The starting design is a 66-residue helical minibinder that lays its first two helices across a mostly helical surface of a bacterial histidine phosphatase family protein.

Target: MSEQENHEQVEKFYFVRHGQTHANLSNLAAGAGWDVELNETGIAQARHLAESAALQACIGVKTICVSPMLRARQTAESLNHVLKAETVTVDDLREWHLGEWEKRAWSELPDLFLPDSNPPGGEAQIEFGMRVNQGLQKALSNPGPVLIVAHGGVWHAITKILQIEHGHIANCQLKEVRRAHKNAAWAVV

Starting design: SSFTPRERRILESFRDLAIEARDAGNEISLGNLIRLALSQSNPHYRLAGQAAKDGDWARLERIVAL

Binder residues I10, F14, L17, L33 and L36 cover a patch around the target's I126 and M130, with polar contacts at the rim. Below, residues numbered above 100 are the target's, and the rest are the binder's. All structures and binding effects here are computed, not measured. Each candidate is compared with the template, the best design so far.

## Candidate 1

I10->E alters a residue resting on I126 and E127, while A24->R alters one without steady contact. The candidate is expected to be a far weaker binder. R24 stays free and E10 keeps both neighbors, but probably repels the similarly charged E127.

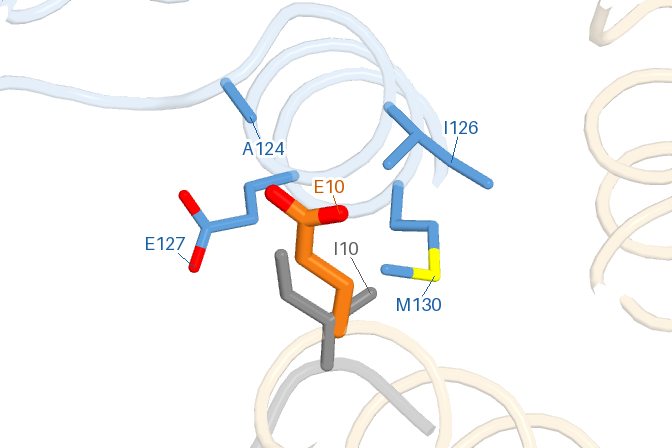
I10->E beside I126 and E127, with the old side chain gray, the new orange and target residues blue. These views use one predicted model apiece and draw its polar contacts as dashes; the discussion ignores those that don't recur across predictions.

## Candidate 2

G25->Y changes a loop residue with no lasting partner, and Q40->H one that leans on I126. Much weaker binding is predicted. No reliable pose emerges, so contacts cannot explain the loss.

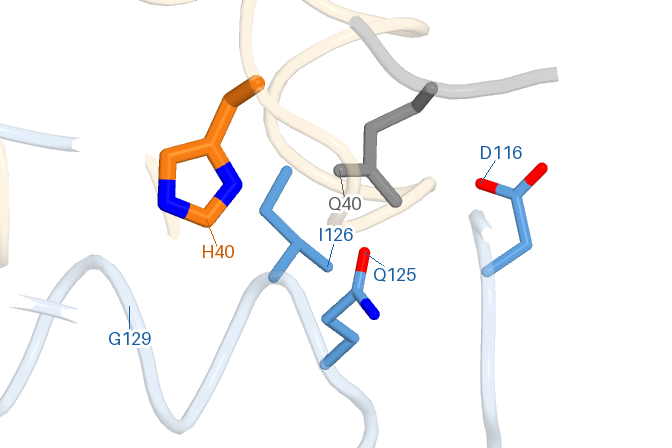
Q40->H near Q125 and I126, overlaid on the template's pose.

## Candidate 3

R9->H lies outside the steady interface, whereas R35->L replaces an arginine hydrogen-bonded to Q163 and the I161 backbone. A far weaker binder is expected. The pose shifts, placing L35 against G129, M130 and I161, with H9 unengaged. The arginine's bonds may help position the second helix.

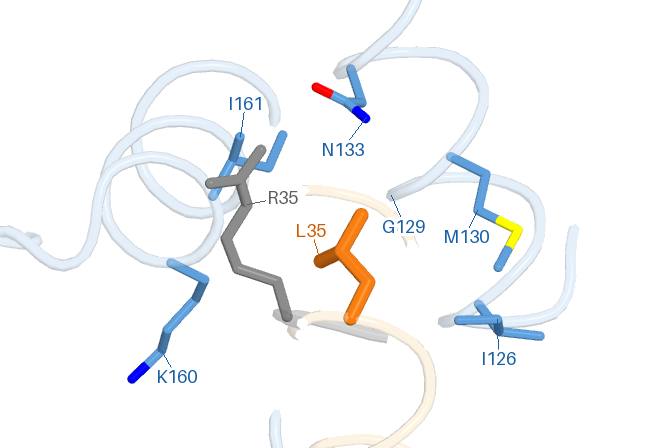
R35->L near G129, M130 and I161, with the old binder laid onto the new pose.

## Candidate 4

F14->Y adds a hydroxyl to a ring lying on M130, and S39->N changes a residue grazing P115. The pair is expected to make a much weaker binder. Its placement is uncertain, though burying a hydroxyl beside methionine could be costly.

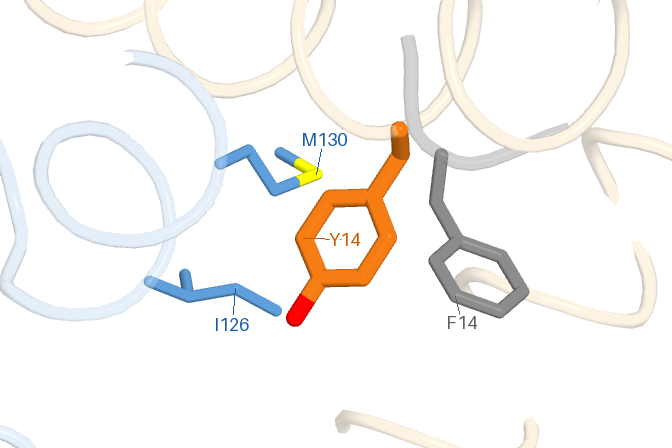
F14->Y near I126 and M130, overlaid on the template's pose.

## Candidate 5

L17->F enlarges a residue touching M130 and Q134, while L36->K replaces one covering I126, G129 and M130. Predicted binding is far weaker, with no dependable pose. A charge in the nonpolar center is a plausible cause.

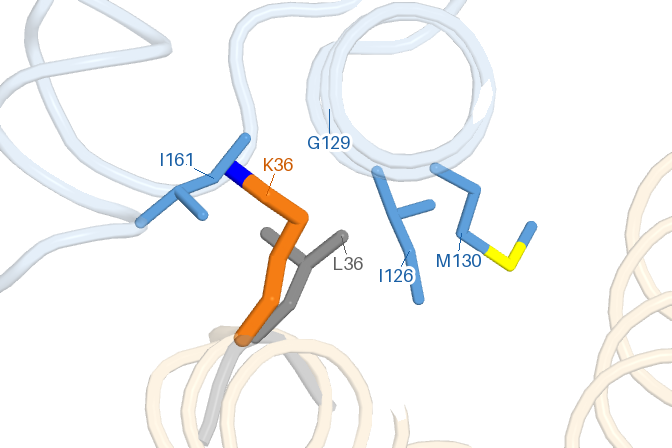
L36->K near I126, G129 and M130, overlaid on the template's pose.

## Candidate 6

N32->Q lengthens a residue that bonds to N133 and touches I161, and L36->F enlarges the same central leucine. This is expected to be a much weaker binder. Q32 trades N133 for the I161 backbone, and F36 meets G129 and I161, leaving I126 and M130. Either rearrangement could be responsible.

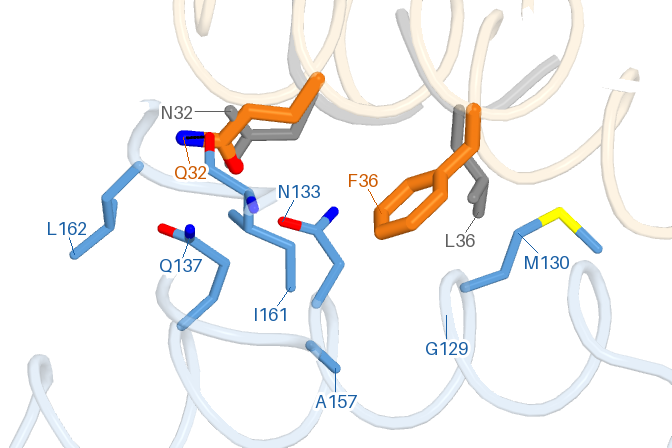
L36->F and N32->Q among G129, M130, N133 and I161.

## Candidate 7

I10->V trims the side chain on I126 and E127, and S41->D replaces a serine hydrogen-bonded to D116. A stronger binder is expected, and it becomes the template. V10 retains both contacts, while D41 loses the bonds and faces a like charge. R6 gains backbone bonds to N118 and P119 but loses its E127 salt bridge. These mixed changes do not clearly explain the gain.

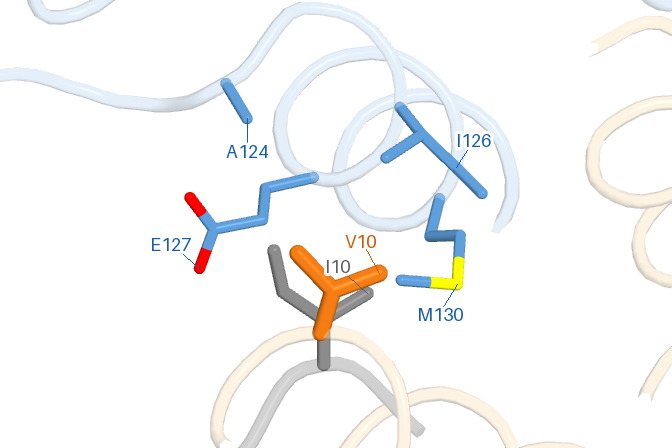
I10->V beside I126 and E127.

## Candidate 8

F3->N changes a loop residue lacking steady contact, and D41->S removes the acid lying against D116. The result is expected to be a stronger binder, so both carry forward. N3 stays free and S41 again bonds to D116, suggesting a benefit from relieving repulsion.

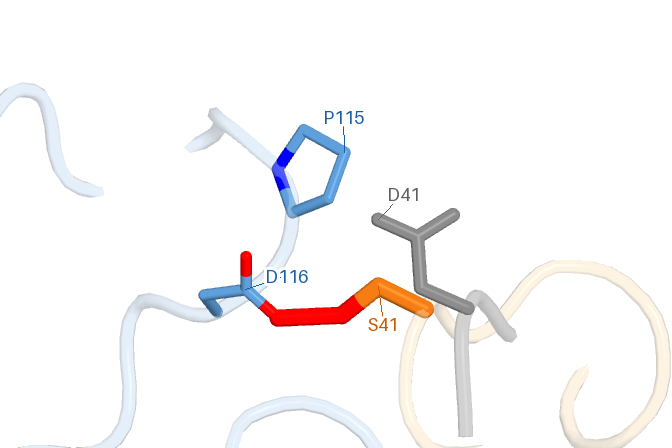
D41->S beside P115 and D116.

## Candidate 9

S29->A removes a hydroxyl bonded to N133, while R35->P replaces a residue bonded to the I161 backbone and touching Q163. Expected binding is far weaker. Both new residues merely skim the target, and proline may also distort the helix.

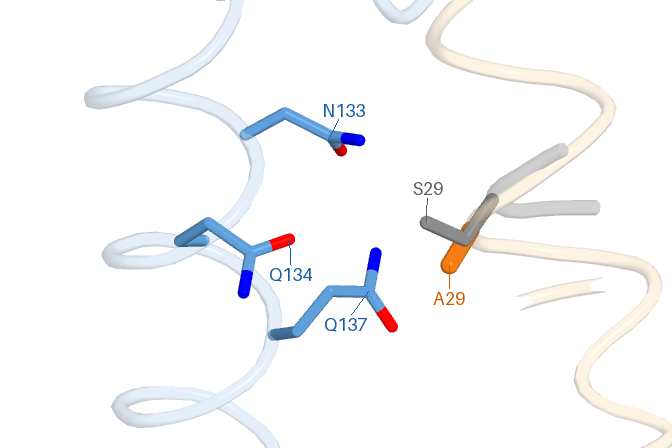
S29->A near N133, Q134 and Q137.

## Candidate 10

N26->Q extends a residue brushing Q137, and L36->K replaces the leucine on G129 and M130. The prediction is a much weaker binder without a settled pose. Both candidates carrying K36 fare alike, which casts suspicion on the lysine.

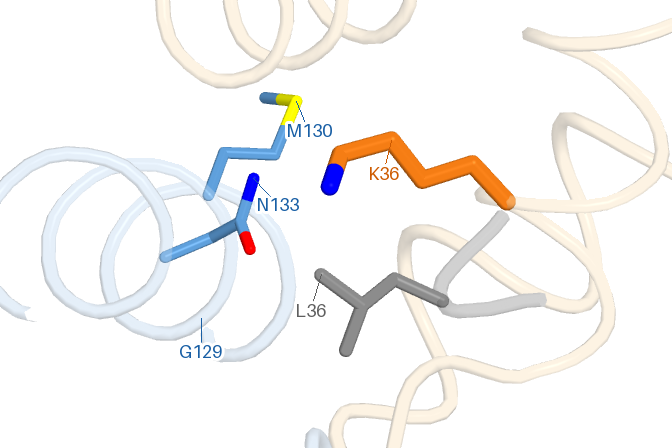
L36->K near G129, M130 and N133, overlaid on the template's pose.

## Candidate 11

A37->I enlarges a residue just reaching I126, and S41->K replaces the serine bonded to D116. Binding is expected to be about the same, and the template stands. I37 rests on I126, while K41 touches P115 and has a backbone bond to D116. L36 loses M130, perhaps offsetting the added packing.

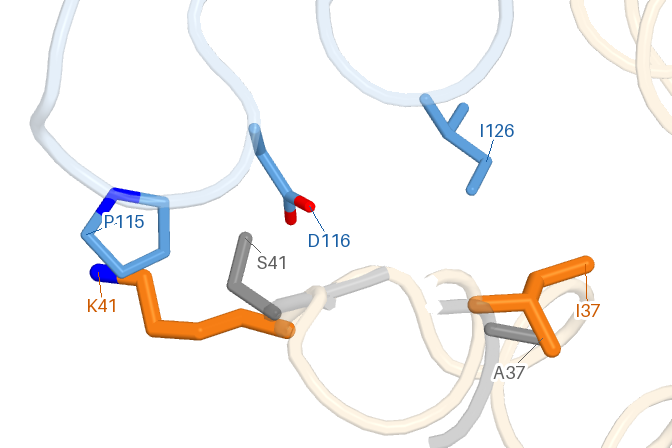
S41->K and A37->I near P115, D116 and I126.

## Candidate 12

N32->V and S41->I make nonpolar the residues bonded to N133 and D116, respectively. A far weaker binder is expected, and it cannot be placed reliably. Lost hydrogen bonds or awkward branching near the backbone may contribute.

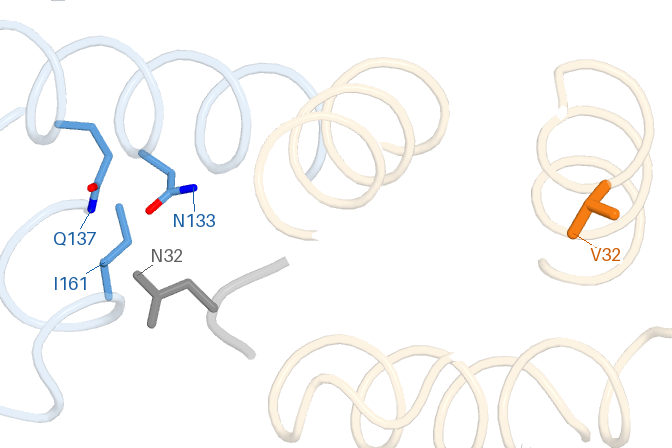
N32->V near N133 and I161, overlaid on the template's pose.

## Candidate 13

S13->T adds a methyl to a residue grazing M130, and N32->F replaces the amide contacting N133 and I161. The candidate is expected to be a stronger binder and becomes the template. T13 settles against M130, while F32 spans G129, N133, K160 and I161. Broader packing seems to outweigh the lost hydrogen bond, and R6 also regains its E127 salt bridge.

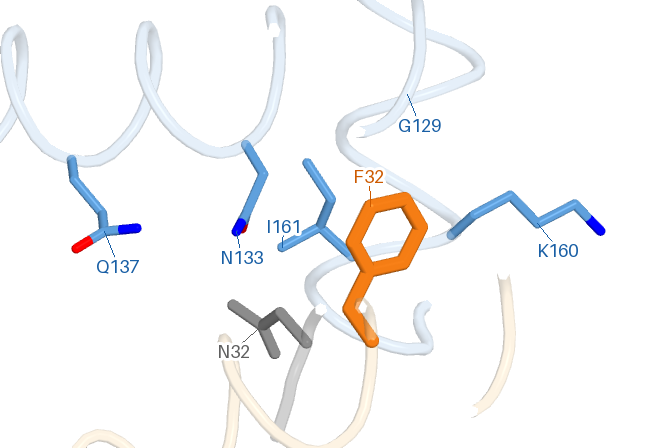
N32->F among G129, N133, K160 and I161.

## Candidate 14

S29->K replaces a serine now bonded to N133 and Q137, and F32->N removes the ring lying between G129 and I161. Much weaker binding is predicted. K29 bonds to Q134 and, through backbone, to N133, while N32 bonds to N133 but misses G129 and K160. Reduced packing is a likely cause, though the lysine may share the blame.

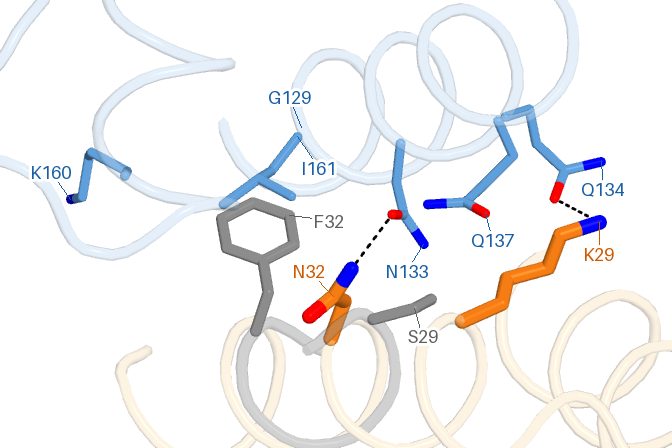
F32->N and S29->K near N133, Q134, Q137 and I161.

## Candidate 15

V10->S changes the residue on I126 and E127, and N26->H one now bonded to Q137. This is expected to be a far weaker binder. No trustworthy pose results, but serine plausibly covers I126 poorly.

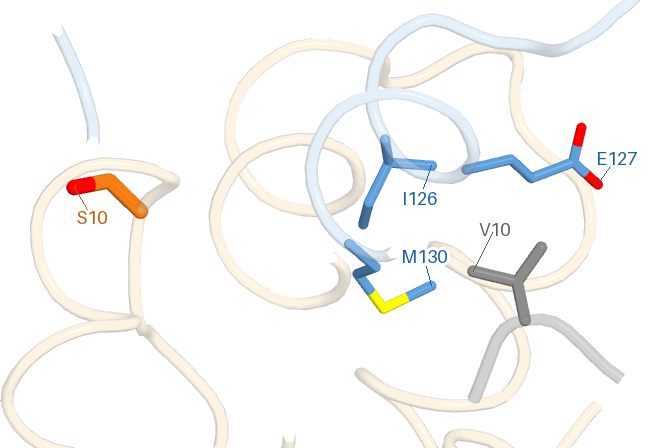
V10->S near I126 and E127, overlaid on the template's pose.

## The resulting design

Candidate 13 is the best overall and is expected to be a far stronger binder than the start. It carries F3->N, I10->V, S13->T and N32->F.

Final design: SSNTPRERRVLETFRDLAIEARDAGNEISLGFLIRLALSQSNPHYRLAGQAAKDGDWARLERIVAL

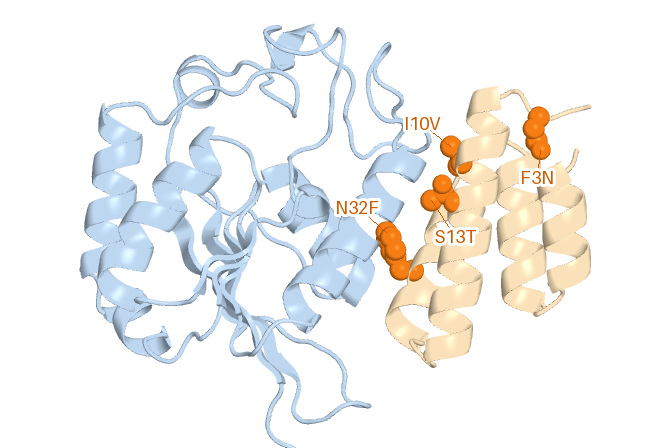
The final complex, with the target pale blue, the binder pale orange and side chains that differ from the start as orange spheres.

Because mutations come in pairs, individual preferences remain inferences. The predictions favor a largely nonpolar center: a small aliphatic residue at binder position 10 against I126, T13, F14 and L17 over M130, leucine at 36 on I126 and G129, and an aromatic ring at 32 reaching K160 and I161. At the rim they favor polar partners, with R6 pairing with E127, N26 and S29 bonding to Q137, S29 also to N133, and R35 to Q163 and the K160 backbone. Serine suits position 41 beside D116, although lysine appears tolerated.

The predictions argue against acidic or small polar residues at 10, lysine or phenylalanine at 36, and replacing R35 with a side chain that cannot donate hydrogen bonds.